# Reading a nanobody loop, one mutation at a time

The target is a head-tail connector protein from Lactobacillus, possibly one domain of it. Proteins of this class help join the head of a tailed phage to its tail.

Target sequence: MTDSTGVTVDDLRDYLASDAPDEFLQRLIDEAEYDAHHIVGDDIPIERCRQNRDFNQAVRILADYDNASRGAQDSQAHAYPRSFLYRMNQCKWTLRRNADGSE

The modelled site is mostly helical. Its helices contribute Ile39, Ala77, His78, Arg82, Leu85, Tyr86, Met88, Asn89, Gln90, Lys92, Trp93, Arg96 and Arg97, while Tyr80 and Pro81 come from loops. The surface therefore mixes greasy and aromatic patches with several positive charges.

The binder is a nanobody, a single antibody domain, numbered here sequentially along the chain.

Starting binder: QVQLVESGGGLVQPGGSLRLSCAASGFTISSSGMSWVRQAPGEGFEWVSSISKDGTTQDGDSAKGRFTTSRDDAKNTLYLQMSNLQPEDTGVYYCATSRQYSNGLLLLSWGQGTQVTVSS

Co-folded model of the target and the binder:
Amino acid sequence: MTDSTGVTVDDLRDYLASDAPDEFLQRLIDEAEYDAHHIVGDDIPIERCRQNRDFNQAVRILADYDNASRGAQDSQAHAYPRSFLYRMNQCKWTLRRNADGSE
Amino acid sequence: QVQLVESGGGLVQPGGSLRLSCAASGFTISSSGMSWVRQAPGEGFEWVSSISKDGTTQDGDSAKGRFTTSRDDAKNTLYLQMSNLQPEDTGVYYCATSRQYSNGLLLLSWGQGTQVTVSS
């Protein structure tokens, strides 16, 4: 069992170098995790995702992007950062490729 | 339901060629973006190339000028024609369904892979 619990408010605060309220940072984390988890697949428990380093880095990247852009609009395609997509593919590969779900 | 079966891998000498096939079942191949990816032992995977629903291809840096991705809708099959193969091309090659974004793509489903070994 890993001891990772995913991205925390303190983790994101340090990553962003932000003095925003805890509630604001927690909302950024929650929204980023929702998107990232959906991309991995809802059938994979979020707890497994939070133990994956690429997943957590993707959450930080997306939270940073959303914070900086304040939810900027895109047309039909999601305008995810390239680094976010890279991390999502890596964690999906790990979490979904093996039949037993181990790395 | 979606199944992807790669074939056509093998052992080839440097400078040689191989054609990989990916037989799709459970969906119509032209209804999805498709990609080729590869993984060398002990490394992360690398994007090789993609073809969109409308047939437009994009190649990764390692594939440009050497690899051609094509699709045969009647056979529901994706192809990767590889030429001038080098030892660094050694790895397991996977085909995948993929979703295209403005900044890249996401892999959705993939097969079990076919081994390509380039050695003298």
């Amino acid at each position: 069992m890993t001891d990772s619990t995913g991205v925390t408010v303190d983790d994101l605060r340090d990553y962003l170098a932000s003095d925003a309220p805890d509630e604001f940072l927690q909302r950024l984390i929650d929204e980023a995790e929702y998107d990232a988890h959906h991309i991995v697949g809802d059938d994979i428990p979020i707890e497994r995702c939070r133990q994956n380093r690429d997943f957590n880095q993707a959450v930080r990247i997306l939270a940073d992007y959303d914070n900086a852009s304040r939810g900027a609009q895109d047309s039909q395609a999601h305008a995810y950062p390239r680094s976010f997509l890279y991390r999502m593919n890596q964690c999906k590969w790990t979490l979904r490729r093996n039949a037993d779900g181990s790395e | 339901q979606v199944q992807l079966v790669e074939s056509g891998g093998g052992l080839v000498q440097p400078g040689g060629s191989l054609r990989l096939s990916c037989a799709a079942s459970g969906f119509t191949i032209s209804s999805s973006g498709m990609s080729w990816v590869r993984q060398a032992p002990g490394e992360g995977f690398e994007w090789v190339s993609s073809i969109s629903k409308d047939g437009t291809t994009q190649d990764g840096d390692s594939a440009k000028g050497r690899f051609t991705t094509s699709r045969d809708d009647a056979k529901n099959t994706l192809y990767l024609q590889m030429s001038n193969l080098q030892p660094e091309d050694t790895g397991v090659y996977y085909c995948a369904t993929s979703r295209q974004y403005s900044n890249g793509l996401l892999l959705l489903s993939w097969g079990q892979g076919t081994q390509v070994t380039v050695s003298s």

Each verdict on binding is a prediction computed from a modelled interface; the structures are modelled too, and nothing here is measured. "The template" means the best design so far, to which each new mutation is applied.

## Round 1: Tyr101Phe

Binder Tyr101 sits in CDR3, the most variable of the nanobody's three binding loops. The starting design has no reliable modelled placement, so its contacts cannot be read. The mutation removes the ring's hydroxyl and keeps the ring.

Tyr101Phe gives parity in predicted affinity, and the template stays as it is. In the variant's model, Phe101 lies against target Ala77, Tyr80 and Leu85. An aromatic ring plausibly suits this greasy patch with or without the hydroxyl.

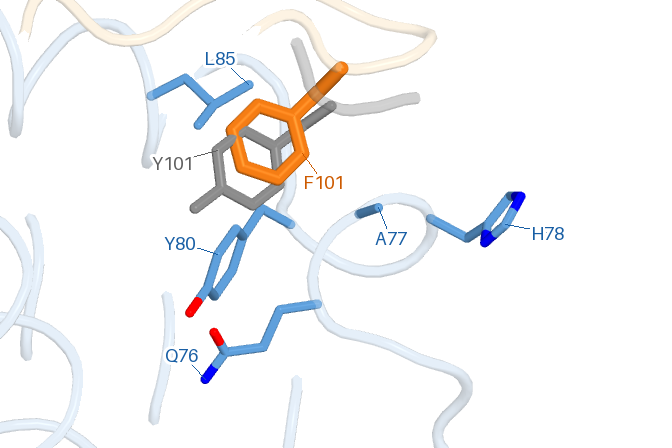
Close-up of Tyr101Phe, old side chain gray and new one orange, with the target's Gln76, Ala77, His78, Tyr80 and Leu85 in blue. Dashes in these pictures mark polar contacts in a single prediction; the text follows the consensus of the predictions, so the two can differ.

## Round 2: Gly104Asn

Gly104 is further along CDR3. Glycine has no side chain, and the template still offers no trustworthy contacts for it. Asparagine adds a polar side chain.

The binder with Gly104Asn is predicted to underperform the template, which is kept. The variant has no dependable pose either, so contacts don't explain the result. One possibility is that the loop needs glycine's flexibility here.

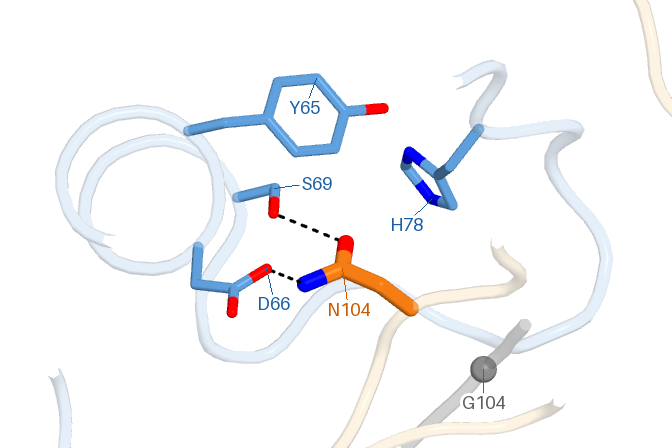
Close-up of Gly104Asn near the target's Tyr65, Asp66, Ser69 and His78, with the old binder laid onto the new pose.

## Round 3: Asn103Glu

Asn103 is the CDR3 residue just before that glycine, again with no readable contacts in the template. The mutation replaces a neutral polar side chain with a negatively charged one.

If Asn103Glu is made, binding to the target is likely to be better, and the variant becomes the template. Glu103 now rests against target Arg82. Attraction between opposite charges is the likely reason.

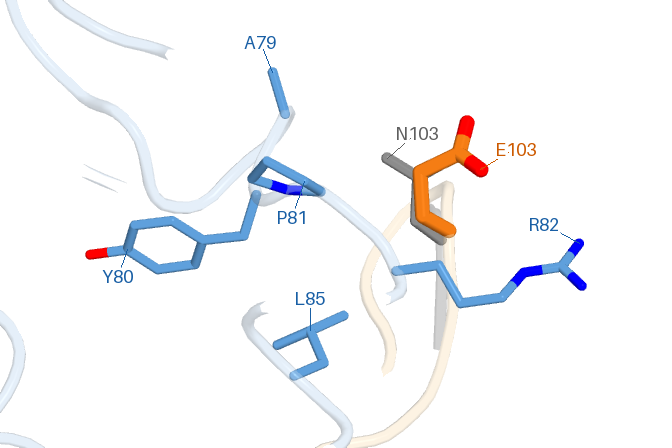
Close-up of Asn103Glu with the target's Ala79, Tyr80, Pro81, Arg82 and Leu85.

## Round 4: Ser102Ala and Leu106Ile

Two CDR3 mutations come together. In the template, Ser102 makes only slight contact with target Ala79, while Leu106 packs against target Ile39. Ser102Ala removes a hydroxyl; Leu106Ile changes the shape of a greasy side chain.

With both applied, predicted contact with the target should weaken greatly, so the template stands. The model no longer settles on a reliable pose. Nothing here separates the two mutations, so neither can be blamed.

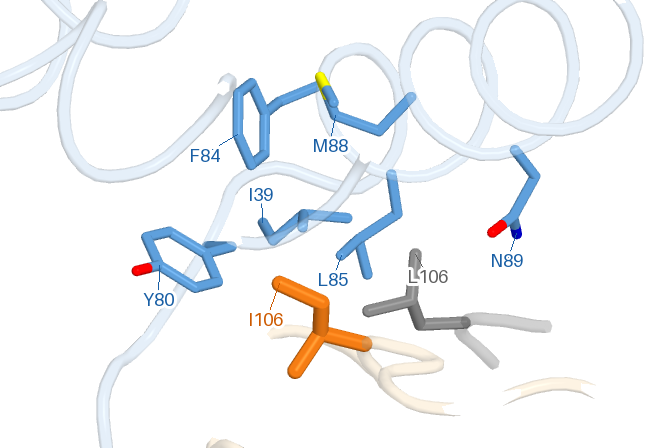
Close-up of Leu106Ile, from the paired variant, with the target's Ile39, Tyr80, Phe84, Leu85, Met88 and Asn89.

## Round 5: Tyr101Leu and Glu103Asp

Tyr101 in the template packs against target Ala77, His78, Tyr80 and Leu85, and Glu103 against Arg82. Tyr101Leu swaps the aromatic ring for a smaller greasy group. Glu103Asp keeps the negative charge on a shorter side chain.

The pair is evaluated for its effect on binding, and the predicted call is strongly unfavorable; the template is unchanged. The variant's contacts cannot be read with confidence. Losing the ring or shortening the acid could each contribute, and this round cannot say which.

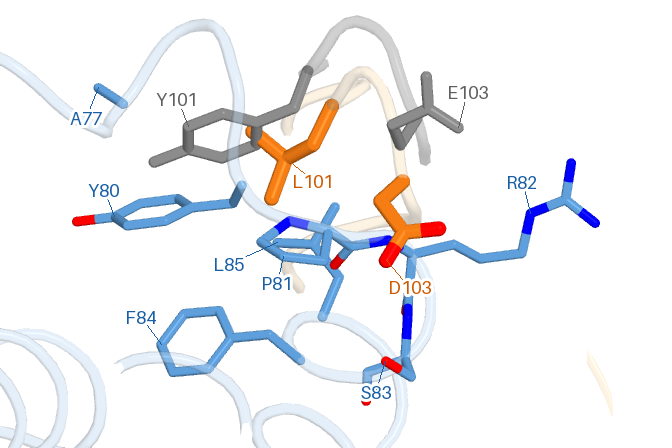
Close-up of Tyr101Leu and Glu103Asp, laid onto the earlier design's pose, with the target's Ala77, Tyr80, Pro81, Arg82, Ser83, Phe84 and Leu85.

## Round 6: Leu106Ile

This round tests one half of the round 4 pair by itself. Leu106 still packs against target Ile39, and isoleucine is equally greasy but branches closer to the backbone.

Leu106Ile alone probably impairs binding, by a large predicted margin, and the template stays. No dependable pose remains. Greasiness is unchanged, so side-chain shape is the likelier problem. The result also shows that Ser102Ala is not needed for a large predicted loss.

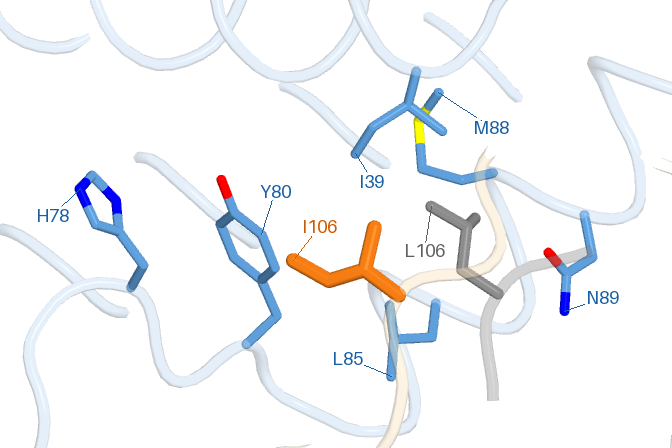
Close-up of Leu106Ile alone, with the target's Ile39, His78, Tyr80, Leu85, Met88 and Asn89.

## Round 7: Leu108Arg

Leu108 lies near the end of CDR3. In the template its backbone, not its side chain, hydrogen-bonds to target Lys92. The mutation puts a long, positively charged side chain there.

Leu108Arg brings a large loss in predicted affinity, and the template is retained. The variant has no pose firm enough to show contacts. A plausible cause is repulsion between the new arginine and Lys92, both positive.

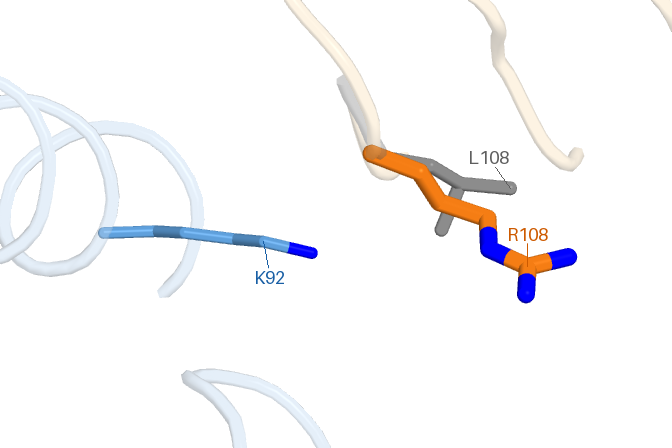
Close-up of Leu108Arg, laid onto the earlier design's pose, with the target's Lys92.

## Round 8: Glu103Val and Leu107Gln

Glu103 packs against target Arg82. Leu107 hydrogen-bonds through its backbone to Asn89 and Lys92, and its side chain packs on Asn89. Glu103Val replaces charge with grease; Leu107Gln does roughly the reverse, replacing grease with a neutral polar group.

The double variant is predicted to underperform the template by a wide margin, so it is not carried forward. Its contacts are unreadable. Losing the negative charge opposite Arg82 may matter, but the two effects remain entangled.

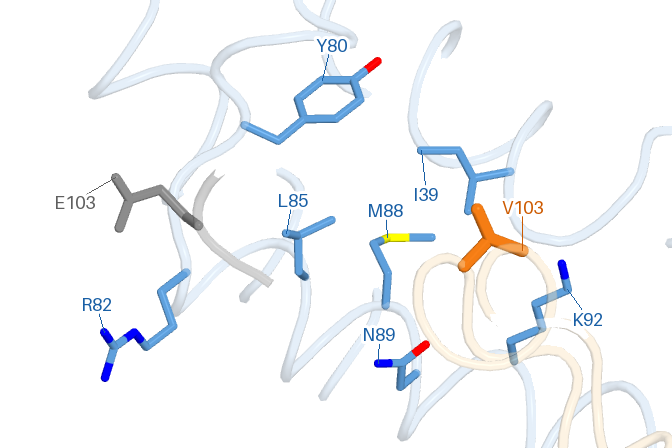
Close-up of Glu103Val, from the paired variant laid onto the earlier design's pose, with the target's Ile39, Tyr80, Arg82, Leu85, Met88, Asn89 and Lys92.

## Round 9: Leu105Ile and Leu106Ile

Leu106Ile returns, now alongside the same change next door. Leu105 hydrogen-bonds through its backbone to target Asn89, and Leu106 packs against Ile39.

If both mutations are made, binding to the target is likely to be better, and the pair joins the template. Ile105 keeps its backbone bond. Ile106 now packs on Ile39, Leu85, Met88 and Lys92, and binder Phe45, in the framework, gains a backbone hydrogen bond to Gln90. Since Leu106Ile alone fares far worse in round 6, isoleucine at 106 appears to depend on its neighbor. The contacts don't show why, and Leu105Ile alone is untested.

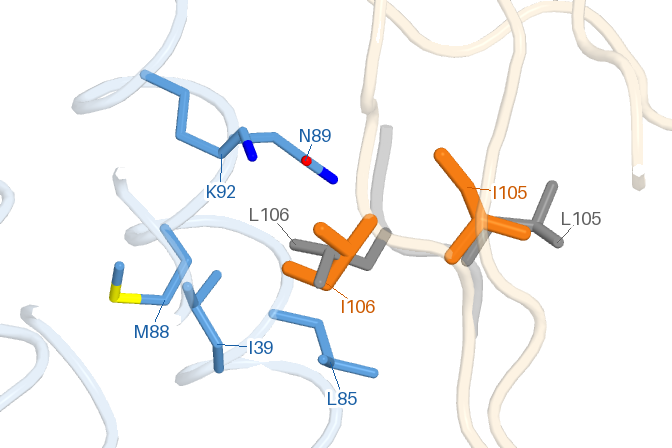
Close-up of Leu105Ile and Leu106Ile with the target's Ile39, Leu85, Met88, Asn89 and Lys92.

## Round 10: Tyr101Phe

The first round's mutation is repeated in a changed loop. Tyr101 now packs on target Tyr80 and Leu85.

With Tyr101Phe applied, predicted contact with the target should weaken, and the template keeps its tyrosine. Phe101 packs on the same two residues, so the listed contacts don't explain the drop. The hydroxyl may contribute something in this context that it did not in the starting design.

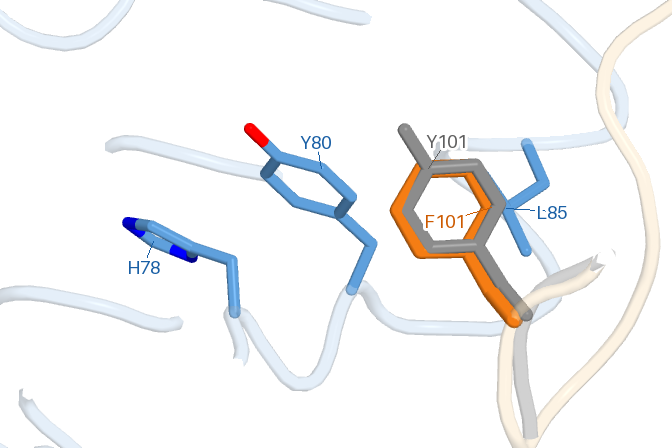
Close-up of Tyr101Phe in the later template, with the target's His78, Tyr80 and Leu85.

## Round 11: Ile106Thr

Ile106 packs on target Ile39, Leu85, Met88 and Lys92. Threonine is also branched near the backbone, but it is smaller and carries a polar hydroxyl.

Ile106Thr is evaluated for its effect on binding, and the predicted call is strongly unfavorable. The template holds. No reliable pose survives, probably because a smaller, more polar side chain fills this greasy pocket poorly.

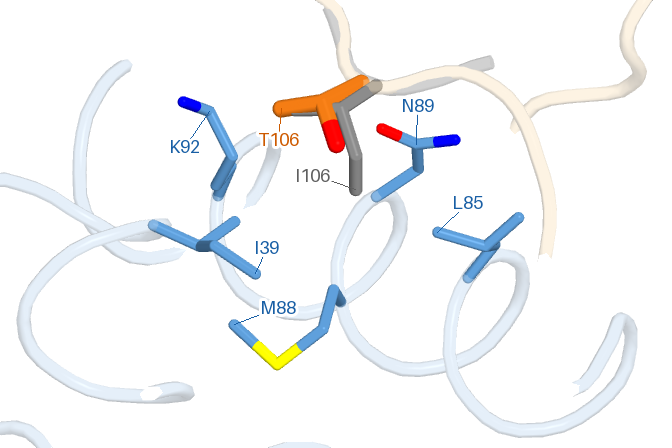
Close-up of Ile106Thr, laid onto the earlier design's pose, with the target's Ile39, Leu85, Met88, Asn89 and Lys92.

## Round 12: Glu103Asn

This mutation restores the starting residue at 103. Glu103 packs on target Arg82, and asparagine is shorter and uncharged.

Glu103Asn probably impairs binding, with a large predicted drop, so glutamate stays in the template. The variant's contacts cannot be trusted. Together with round 3, this supports a role for negative charge facing Arg82.

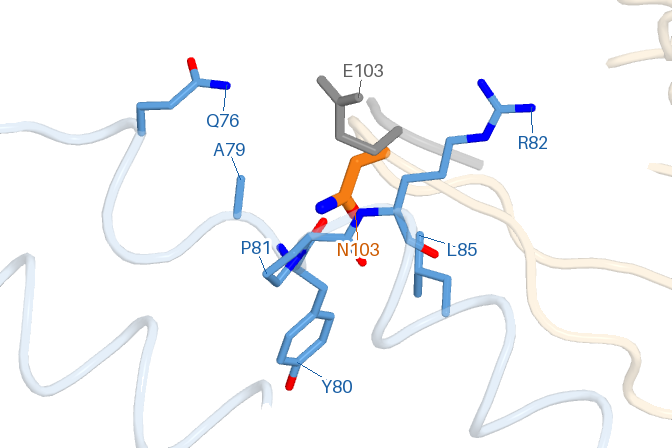
Close-up of Glu103Asn, laid onto the earlier design's pose, with the target's Gln76, Ala79, Tyr80, Pro81, Arg82 and Leu85.

## Round 13: Leu107Glu

Leu107 still uses its backbone to hydrogen-bond with target Asn89 and Lys92, and its side chain packs on Asn89. Glutamate brings a negative charge, which might seem attractive near a lysine.

Leu107Glu gives a large loss in predicted affinity, and the template is unchanged. The model offers no firm pose. The likely lesson is that a charged side chain is poorly tolerated here, even with Lys92 close by.

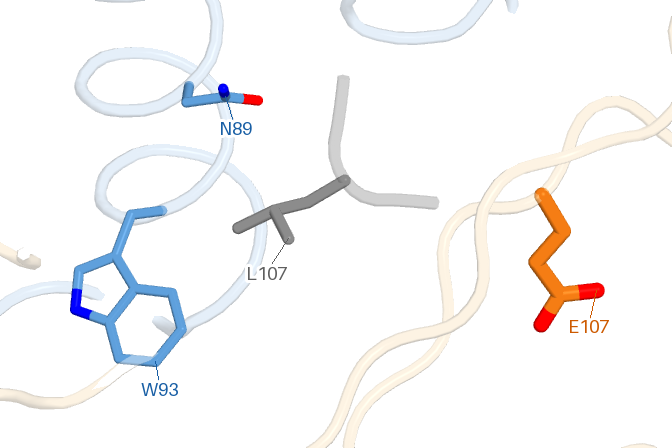
Close-up of Leu107Glu, laid onto the earlier design's pose, with the target's Asn89 and Trp93.

## Round 14: Tyr101Met

Tyr101 packs on target Tyr80 and Leu85. Methionine is greasy and flexible, but not aromatic.

The binder with Tyr101Met is predicted to underperform the template by far, and tyrosine remains. No contacts can be read with confidence. Phenylalanine costs less at this position, so the aromatic ring itself seems to matter.

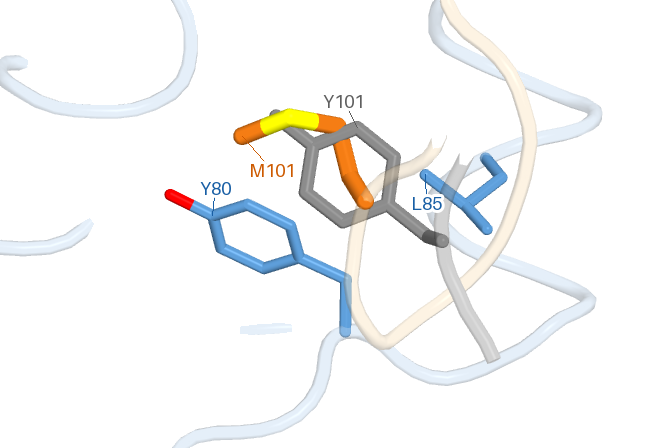
Close-up of Tyr101Met, laid onto the earlier design's pose, with the target's Tyr80 and Leu85.

## Round 15: Ile105Leu and Ile106Trp

Ile105 bonds through its backbone to target Asn89, and Ile106 packs on Ile39, Leu85, Met88 and Lys92. Ile105Leu restores the starting residue, while Ile106Trp introduces a much larger aromatic group.

If both are made, binding to the target is likely to be much poorer, and the template stays. The pose is no longer dependable. Tryptophan may be too bulky for the space isoleucine fills, but the change at 105 could also contribute.

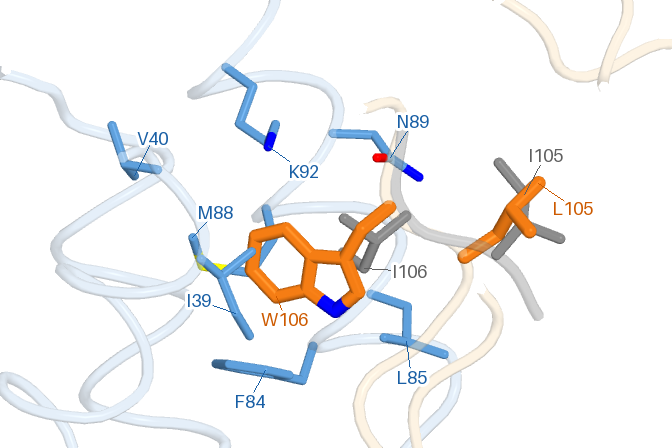
Close-up of Ile105Leu and Ile106Trp, laid onto the earlier design's pose, with the target's Ile39, Val40, Phe84, Leu85, Met88, Asn89 and Lys92.

## Round 16: Leu107Val

Leu107 has the same contacts as in round 13: backbone hydrogen bonds to target Asn89 and Lys92, and side-chain packing on Asn89. Valine is also greasy, but smaller.

With Leu107Val applied, predicted contact with the target should strengthen, and the variant becomes the template. Val107 keeps both backbone bonds but no longer packs noticeably on Asn89. The contacts don't account for the gain; a smaller greasy side chain may simply fit better.

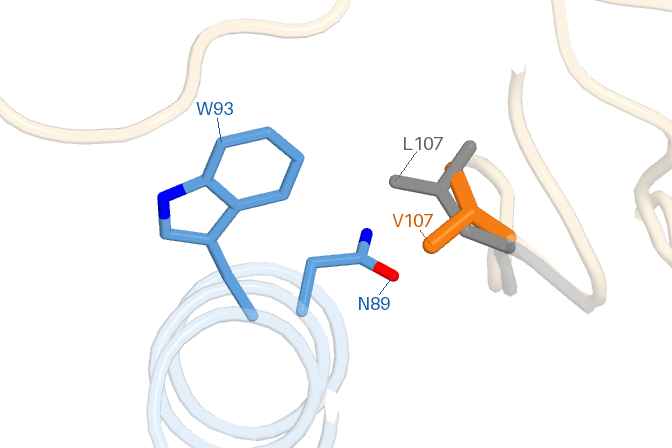
Close-up of Leu107Val with the target's Asn89 and Trp93.

## The best design

The round 16 variant is the overall best, predicted to be far better than the start. It carries Asn103Glu, Leu105Ile, Leu106Ile and Leu107Val.

Final binder: QVQLVESGGGLVQPGGSLRLSCAASGFTISSSGMSWVRQAPGEGFEWVSSISKDGTTQDGDSAKGRFTTSRDDAKNTLYLQMSNLQPEDTGVYYCATSRQYSEGIIVLSWGQGTQVTVSS

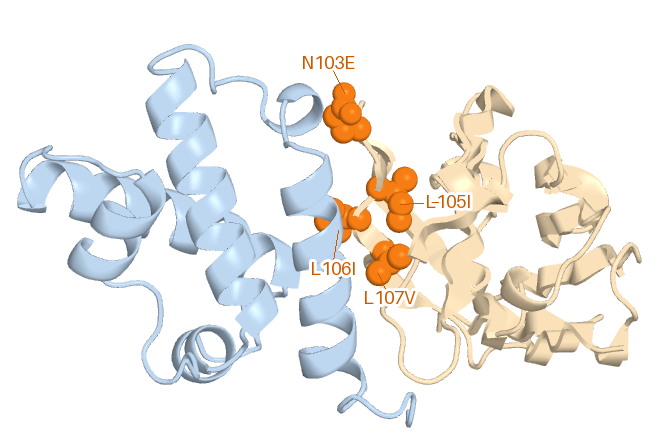
The whole final complex, target pale blue and binder pale orange, with the side chains that differ from the start as orange spheres.

## What this target wants from a binder

The final interface is modelled with moderate confidence, and CDR3 carries much of it. At 101 the predictions favor an aromatic side chain against Ala77, Tyr80 and Leu85, with tyrosine equal to or better than phenylalanine. At 102, serine's side chain hydrogen-bonds to the backbone of His78, though its importance is never isolated.

At 103 they favor glutamate, which forms a salt bridge with Arg82. Asparagine does worse; aspartate and valine fail only in paired variants, so their own effects are uncertain. Glycine is preferred to asparagine at 104.

At 106, a greasy side chain suits the pocket of Ile39, Leu85, Met88 and the neighboring Lys92. Isoleucine works there with isoleucine at 105, but not with leucine, so these two positions are best changed together. Threonine is disfavored, and tryptophan is doubtful. At 107 a compact greasy residue is favored and glutamate is not, while the backbone bonds Asn89 and Lys92. At 108, arginine near Lys92 is best avoided.

The framework helps too. Gln39 hydrogen-bonds to Trp93, and Tyr94 packs on it. Phe45 packs on Asn89 and Trp93 and bonds through its backbone to Gln90. Asp61 forms a salt bridge with Arg82, and Trp110 covers Trp93, Arg96 and Arg97. None of these is tested by mutation, so keeping them is a cautious choice rather than a demonstrated need.

Overall, the predictions favor an aromatic anchor, a negative charge facing Arg82, and compact greasy residues whose backbone can reach the helix.